Tuning an antibody Fv against an archaeal exosome protein

The target is an archaeal exosome protein, or possibly one domain of it. The site is a mostly helical surface that mixes charged side chains, hydrophobic groups and exposed backbone.

Target sequence: MGVHGGEWRVHASAVDDIQVIEDSLAWLSGDITSVSTQKDKSALGAPMFTIISKMTAKQSIFSLGRLQSESVKQILDSGLESRIDEDKFLHLRIDLDALCRGEGEISVDKNAMVAKGRFKLEVYPGQSVNEVAMGIFEDLRDK

Starting antibody Fv: VH: EVQLQESGTELVKPGASVKISCKASGYTTKYDTIHWVKQRPEQGLEWIGYIFPYKGFTKYNEKFKVKATLTADQSSSTAYMQLNSLTSEDSAVYFCKRIISPFKGEEYWGQGTTLTVSS VL: DIELTQSPSSLSASLGGKVTITCKASQDIRDHLGWYQHKPGKGPRLLIHYAVFLVPGIPSRFRGSGSGRDYSFSISNLEGGDIATYYCLQYDSKRTFGGGTKLEIK

Folding the sequences together gives this model.
Amino acid sequence: MGVHGGEWRVHASAVDDIQVIEDSLAWLSGDITSVSTQKDKSALGAPMFTIISKMTAKQSIFSLGRLQSESVKQILDSGLESRIDEDKFLHLRIDLDALCRGEGEISVDKNAMVAKGRFKLEVYPGQSVNEVAMGIFEDLRDK
Amino acid sequence: EVQLQESGTELVKPGASVKISCKASGYTTKYDTIHWVKQRPEQGLEWIGYIFPYKGFTKYNEKFKVKATLTADQSSSTAYMQLNSLTSEDSAVYFCKRIISPFKGEEYWGQGTTLTVSS
Amino acid sequence: DIELTQSPSSLSASLGGKVTITCKASQDIRDHLGWYQHKPGKGPRLLIHYAVFLVPGIPSRFRGSGSGRDYSFSISNLEGGDIATYYCLQYDSKRTFGGGTKLEIK
Repeated sequence: MGVHGGEWRVHASAVDDIQVIEDSLAWLSGDITSVSTQKDKSALGAPMFTIISKMTAKQSIFSLGRLQSESVKQILDSGLESRIDEDKFLHLRIDLDALCRGEGEISVDKNAMVAKGRFKLEVYPGQSVNEVAMGIFEDLRDK
Repeated sequence: EVQLQESGTELVKPGASVKISCKASGYTTKYDTIHWVKQRPEQGLEWIGYIFPYKGFTKYNEKFKVKATLTADQSSSTAYMQLNSLTSEDSAVYFCKRIISPFKGEEYWGQGTTLTVSS
Repeated sequence: DIELTQSPSSLSASLGGKVTITCKASQDIRDHLGWYQHKPGKGPRLLIHYAVFLVPGIPSRFRGSGSGRDYSFSISNLEGGDIATYYCLQYDSKRTFGGGTKLEIK
């Protein structure tokens, strides 16, 4: 409700603990089968990994529920307009170190390693994008 | 298999400080956290806080924020808890716990350190 | 801070029987609940995490259930080795133990 689906994405290198990151995204989505890892090379030929969890609408709402109560409050206090793009995607950044410790903590540090979340908002005629997004997070706070 | 060895039993006077150690042997990861738990007779278990050694982050139960200081030495795989301004209320058994994989429920506990604060 | 109310504080049961312990949180903890067994002279042992998932190596006669604020833990086919104190732990925001339940077997 409120989203069509979503995605968490982590960009990692060969020195990162890929298995821990995969486990963290499985926990975050609630579904190990949603997690895939693609191995690529940088422009200089070094191994790079993209770890992705693609989620249904139901999994997306479940996944947002993994956010810590303090992070939900931070999002509501700061407002949601700056996190929503022109295509009605809600963007979130979760601190990767916290995530690997089993904690869903929103990151505001642009230089921190993160899991990047992207959620397509479900907006019907007569609704504003911001009202839909606020409703999702108000439900998370109040539950 | 991971083993955690805590420092031995301590008998101390009121007002002093003590530093309890928790050394790991066996498998560890950079994402491990070390938690400290207080057990008083008849009062059960209380979570004190944790340290994340890789980045040096700490998180505390507010009740213990002034009482306890958590540190770690990654080179020796040892975590420490310092307790300050000791009173009889600090007499307890103190456990360390290392969480290796929170997603799989993989955690290990030390044997406990008995602290006695005698007046 | 999230409080956990664990009930009962003590139990007495017979070998082969079944016991149930409850844990109520002061707010929704979204299944972030563990159940621990603690015997004298040893560190606690995690039995169940995320409310319902049995830790590998723990017998299936231990069971967790519940959601939201209300959680339950049961032990079936009680054995002498089950004599211990049992605790719930929430880890949704920081960490809080329940008050514990002493289990005796006569």

Residues are numbered sequentially along each chain, without an antibody numbering scheme. All structures and effects described here are computed predictions, and none has been confirmed by experiment.

In the starting model, heavy-chain Phe103 lies against target Asp23, Ser24, Trp27, Cys100 and Gly102, while CDR-H2 faces target Asp97, Arg101 and Glu103. The light chain reaches target Trp27 and the backbone of target Gly65 and Leu67. Each mutant is made from, and compared with, the best design so far, called the template.

1. Heavy-chain Phe57Leu + heavy-chain Lys104Val + light-chain Tyr50Thr is predicted to bind more weakly, so the template stays. The mutant cannot be placed reliably on the target. In the template, the CDR-H3 lysine forms a salt bridge with target Asp23, the CDR-L2 tyrosine rests on and hydrogen-bonds to target Trp27, and the CDR-H2 phenylalanine grazes target Arg101. Losing the charge or the tyrosine ring could explain the decline.

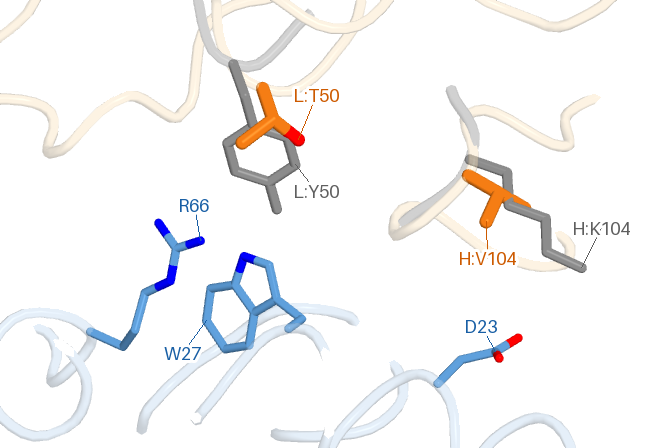
Light-chain Tyr50Thr and heavy-chain Lys104Val, with old side chains in gray, new ones in orange, and target Asp23, Trp27 and Arg66 in blue. In every panel, a dashed line is a polar contact in that particular model; some don't hold up in repeat predictions, and the text doesn't count them.

2. Heavy-chain Lys59Ala + heavy-chain Phe103Ile + light-chain Arg30Ser is predicted to be very damaging, and no dependable pose emerges. Alanine cannot keep the lysine's salt bridge to target Glu103, and isoleucine lacks the flat ring that lies beside target Trp27. Serine is probably too short to replace the arginine's hydrogen bonds to the target backbone at Gly65 and Leu67. Any of these losses may contribute.

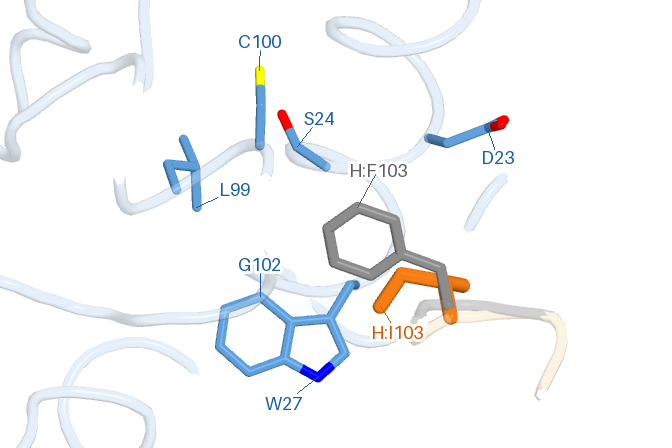
Heavy-chain Phe103Ile, overlaid on the template's pose, with target Asp23, Ser24, Trp27 and Cys100.

3. Heavy-chain Phe52Leu is predicted to be harmful. The CDR-H2 phenylalanine sits against target Asp97 and Arg101, whereas leucine only brushes them. Both side chains are hydrophobic, so the position seems to need the reach or flat face of a ring.

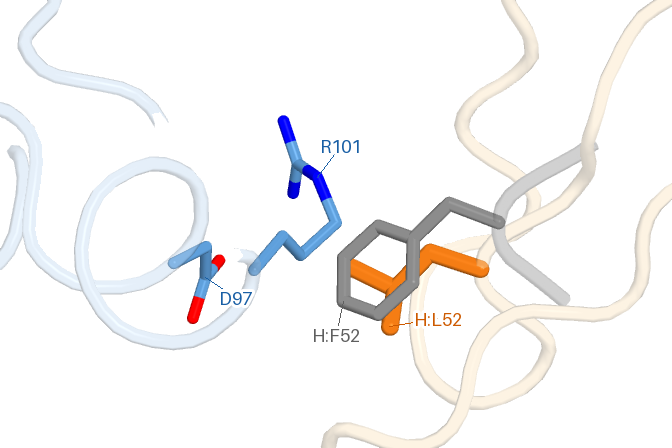
Heavy-chain Phe52Leu beside target Asp97 and Arg101.

4. Heavy-chain Tyr31Phe + heavy-chain Thr33Val + light-chain Arg30Asn is predicted to bind far more weakly, with an uncertain placement. Both CDR-H1 mutations remove a hydroxyl, one from the tyrosine covering target Val20 and Cys100, the other from the threonine against target Arg101. The CDR-L1 mutation shortens and neutralizes the side chain that bonds to the target backbone. Their separate costs are unknown.

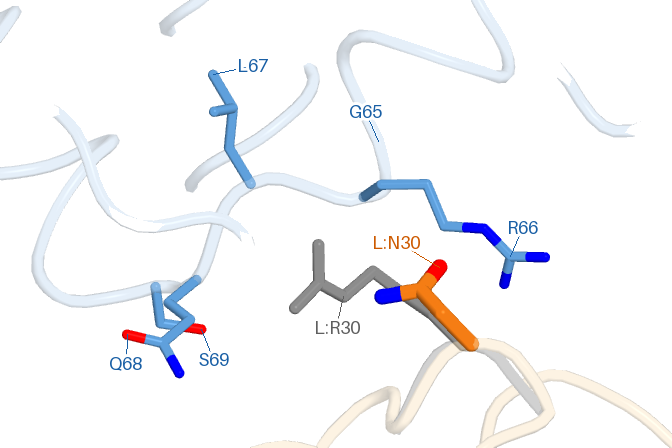
Light-chain Arg30Asn, overlaid on the template's pose, with target Gly65, Arg66 and Leu67.

5. Heavy-chain Tyr31Met is predicted to be very harmful. The template's tyrosine covers target Val20 and Cys100, and with methionine the complex has no trustworthy arrangement. A flexible chain is apparently a poor substitute for the rigid phenol on this hydrophobic patch.

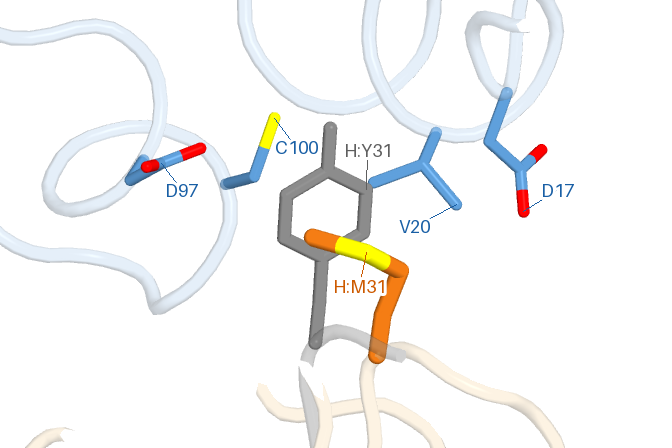
Heavy-chain Tyr31Met with target Val20, Asp97 and Cys100.

6. Heavy-chain Tyr54Phe is predicted to be tolerated, but brings no gain and is not kept. The CDR-H2 tyrosine only skims target Asp97, and phenylalanine makes no lasting contact, suggesting that the hydroxyl matters little. Light-chain Arg30 also stops packing against target Gly65.

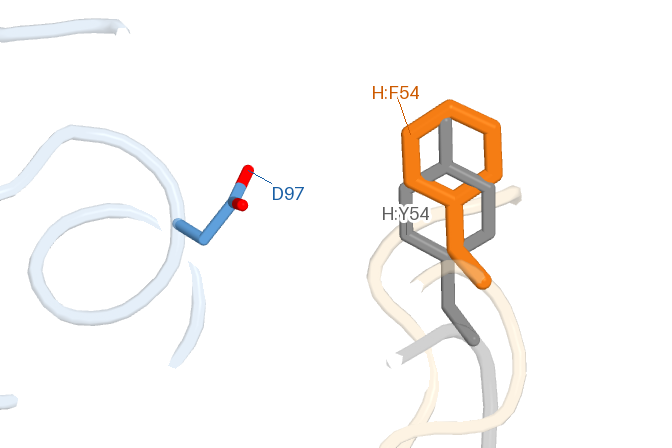
Heavy-chain Tyr54Phe near target Asp97.

7. Heavy-chain Thr33Asn + Tyr50Lys + Tyr54Arg is predicted to bind more weakly. Asparagine still lies against target Arg101, lysine replaces a hydrogen bond to target Glu103 with a salt bridge, and arginine pairs with target Asp97, which heavy-chain Tyr31 now also meets. However, the new lysine sits close to the positive target Arg101. Heavy-chain Lys59 loses its own bridge to target Glu103, and light-chain Arg30 its packing with target Gly65. Repulsion and lost contacts may outweigh the new ion pairs.

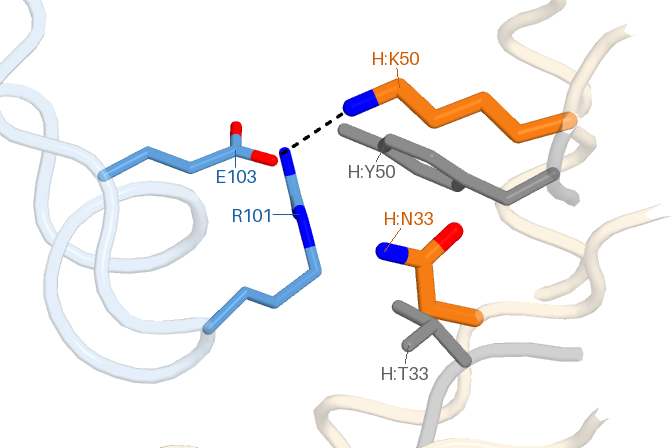
Heavy-chain Tyr50Lys and Thr33Asn with target Arg101 and Glu103.

8. Heavy-chain Pro102Ile is predicted to bind more tightly and becomes the template. The contacts do not explain why. The CDR-H3 proline presses against target Arg101, while isoleucine merely grazes target Arg101 and Gly102. Light-chain Asp28 and Arg30 also lose their packing with target Lys143 and Gly65, respectively. One possibility is that the loop settles better without proline's backbone constraint.

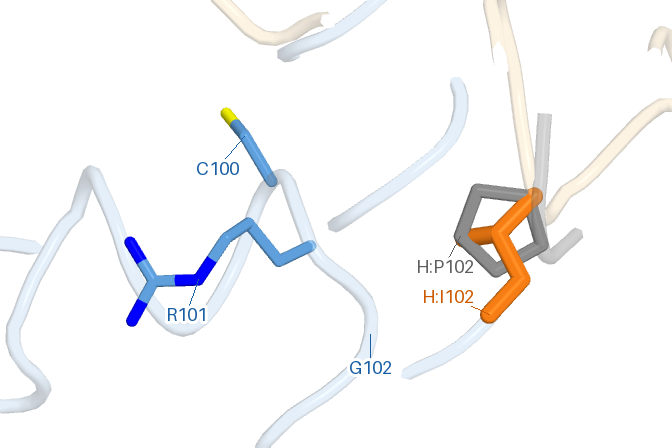
Heavy-chain Pro102Ile beside target Cys100, Arg101 and Gly102.

9. Heavy-chain Lys55Ser + heavy-chain Lys59Arg + light-chain Arg30Asp is predicted to be severely damaging and gives no reliable complex. Serine forfeits a CDR-H2 salt bridge to target Asp97, and the aspartate side chain cannot donate hydrogen bonds to the target backbone as arginine does. These seem likelier causes than the conservative change at heavy-chain Lys59, which hardly reaches target Glu103 in this template, though none is tested alone.

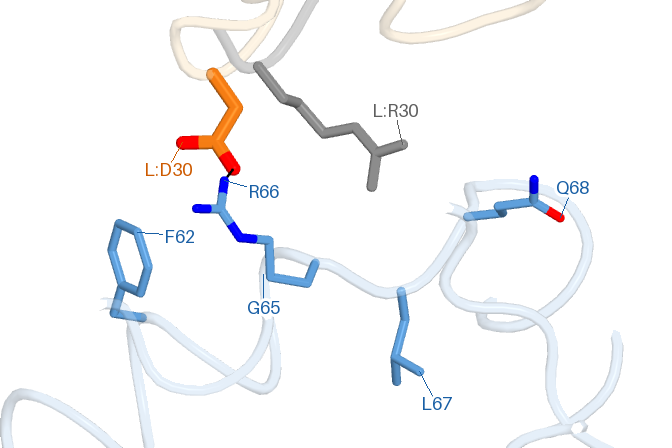
Light-chain Arg30Asp with target Gly65, Arg66 and Leu67.

10. Heavy-chain Lys30Arg + Phe57Met + Lys104Arg is predicted to be advantageous, and all three mutations enter the template. Heavy-chain position 30 switches its salt bridge from target Asp16 to Asp97, against which heavy-chain Tyr31 now packs. Heavy-chain Arg104 keeps the bridge to target Asp23 and adds packing with target Gln19 and Asp23. Methionine, like phenylalanine, only skims target Arg101. Arginine's broad charged group may suit these acidic sites, but the gain belongs to the whole set.

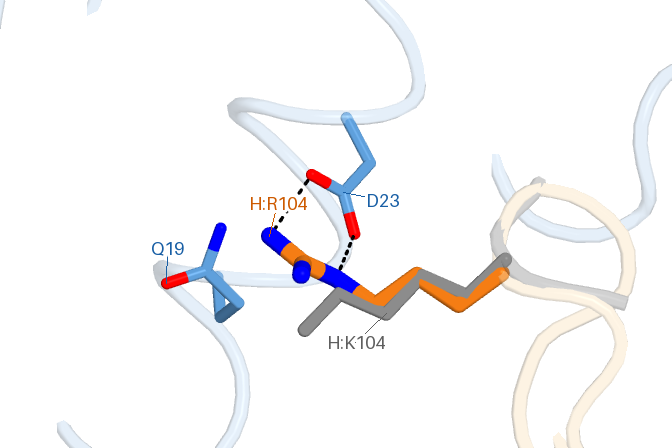
Heavy-chain Lys104Arg with target Gln19 and Asp23.

11. Heavy-chain Phe52Met + Ile102Val + Arg104Tyr is predicted to bind much more weakly. Methionine holds on to target Asp97 but loses Arg101. Tyrosine lies against target Asp23 but offers a hydrogen bond in place of the salt bridge, and loses target Gln19. Valine and heavy-chain Tyr50 gain contact with target Arg101, and heavy-chain Arg30 gains a bridge to target Asp16. These additions apparently cannot offset the missing ring, the missing charge, or both.

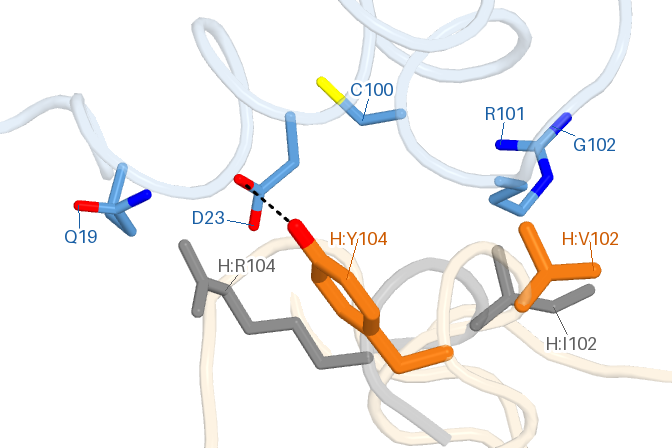
Heavy-chain Arg104Tyr and Ile102Val with target Gln19, Asp23 and Arg101.

12. Heavy-chain Tyr27Asn is predicted to be harmless, with no advantage, so the template stays. Neither side chain at this CDR-H1 position touches the target consistently, which probably explains the indifference. Heavy-chain Arg104 loses its packing with target Asp23 at no evident cost.

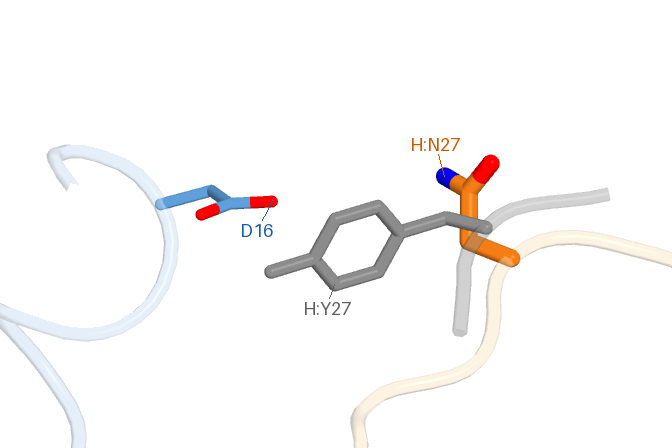
Heavy-chain Tyr27Asn with target Asp16.

13. Heavy-chain Phe52Tyr is predicted to be helpful and is carried forward. The ring stays on target Arg101 but leaves target Asp97, where heavy-chain Lys55 now packs. Heavy-chain Thr33 and Arg104 lose packing with target Arg101 and Asp23, respectively. A more polar ring may suit these charged surroundings, although no new hydrogen bond accounts for the gain.

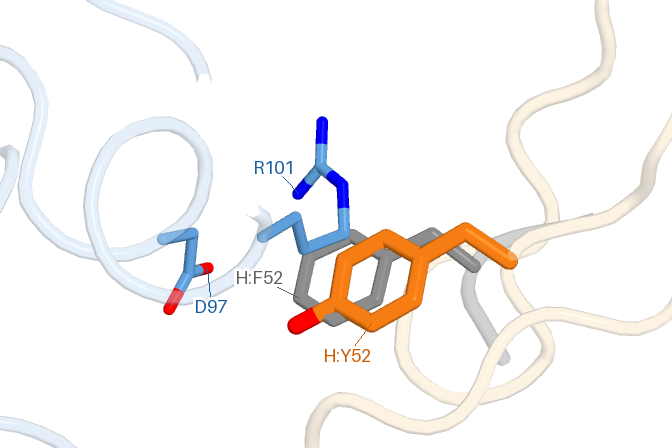
Heavy-chain Phe52Tyr beside target Asp97 and Arg101.

14. Heavy-chain Ile102Pro is predicted to be damaging, so isoleucine stays. Proline regains its packing with target Arg101, while heavy-chain Lys55 loses its packing with target Asp97. This reversal agrees with mutant 8 and suggests that loop conformation matters more here than direct contact.

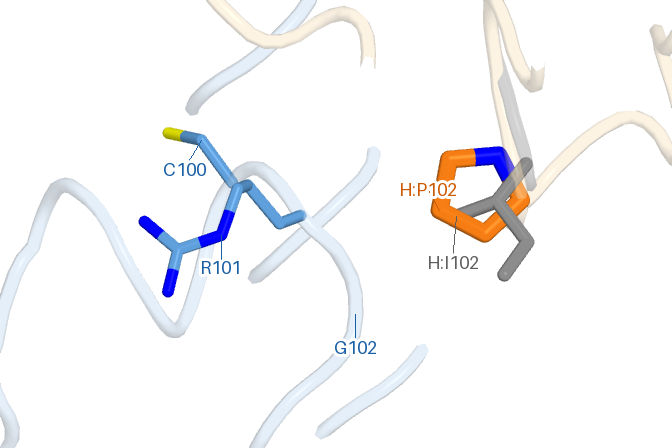
Heavy-chain Ile102Pro beside target Cys100, Arg101 and Gly102.

15. Heavy-chain Phe103Lys is predicted to bind far more weakly and is not kept. The phenylalanine spans target Asp23, Ser24, Trp27, Cys100 and Gly102, whereas the mutant finds no well-defined pose. Despite the nearby aspartate, this spot appears to favor a broad nonpolar ring over a charge that is costly to bury.

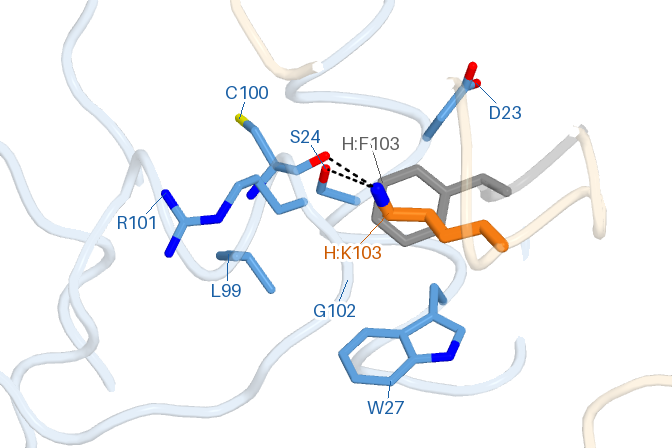
Heavy-chain Phe103Lys with target Asp23, Ser24, Trp27, Cys100 and Gly102.

The best design overall is mutant 13, which carries heavy-chain Lys30Arg + Phe52Tyr + Phe57Met + Pro102Ile + Lys104Arg and an unchanged light chain. It is predicted to bind far more tightly than the starting Fv, through a confidently modelled interface.

Final sequence: VH: EVQLQESGTELVKPGASVKISCKASGYTTRYDTIHWVKQRPEQGLEWIGYIYPYKGMTKYNEKFKVKATLTADQSSSTAYMQLNSLTSEDSAVYFCKRIISIFRGEEYWGQGTTLTVSS VL: DIELTQSPSSLSASLGGKVTITCKASQDIRDHLGWYQHKPGKGPRLLIHYAVFLVPGIPSRFRGSGSGRDYSFSISNLEGGDIATYYCLQYDSKRTFGGGTKLEIK

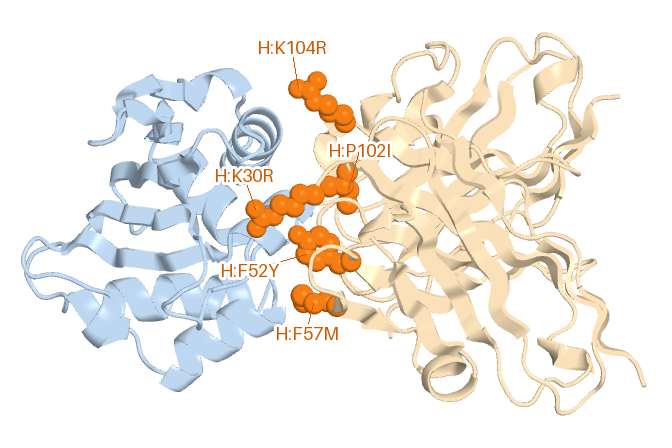
The final complex, with the target in pale blue, the binder in pale orange and the side chains that differ from the start as orange spheres.

Against this target, the predictions favor aromatic contacts flanked by positive charges. Single mutations support heavy-chain Phe103 beside target Trp27 and Cys100, heavy-chain Tyr31 over target Val20 and Cys100, and a ring, preferably tyrosine, at heavy-chain position 52 against target Arg101. They also favor isoleucine over proline at heavy-chain position 102.

Evidence from combined mutations is less direct. It favors heavy-chain Arg30 and Lys55 facing target Asp97, heavy-chain Arg104 facing target Asp23, light-chain Arg30 reaching the target backbone at Gly65 and Leu67, and light-chain Tyr50 on target Trp27. The predictions argue against replacing the central rings with aliphatic or charged side chains, removing the partners of the target's aspartates, or placing a positive charge close to target Arg101.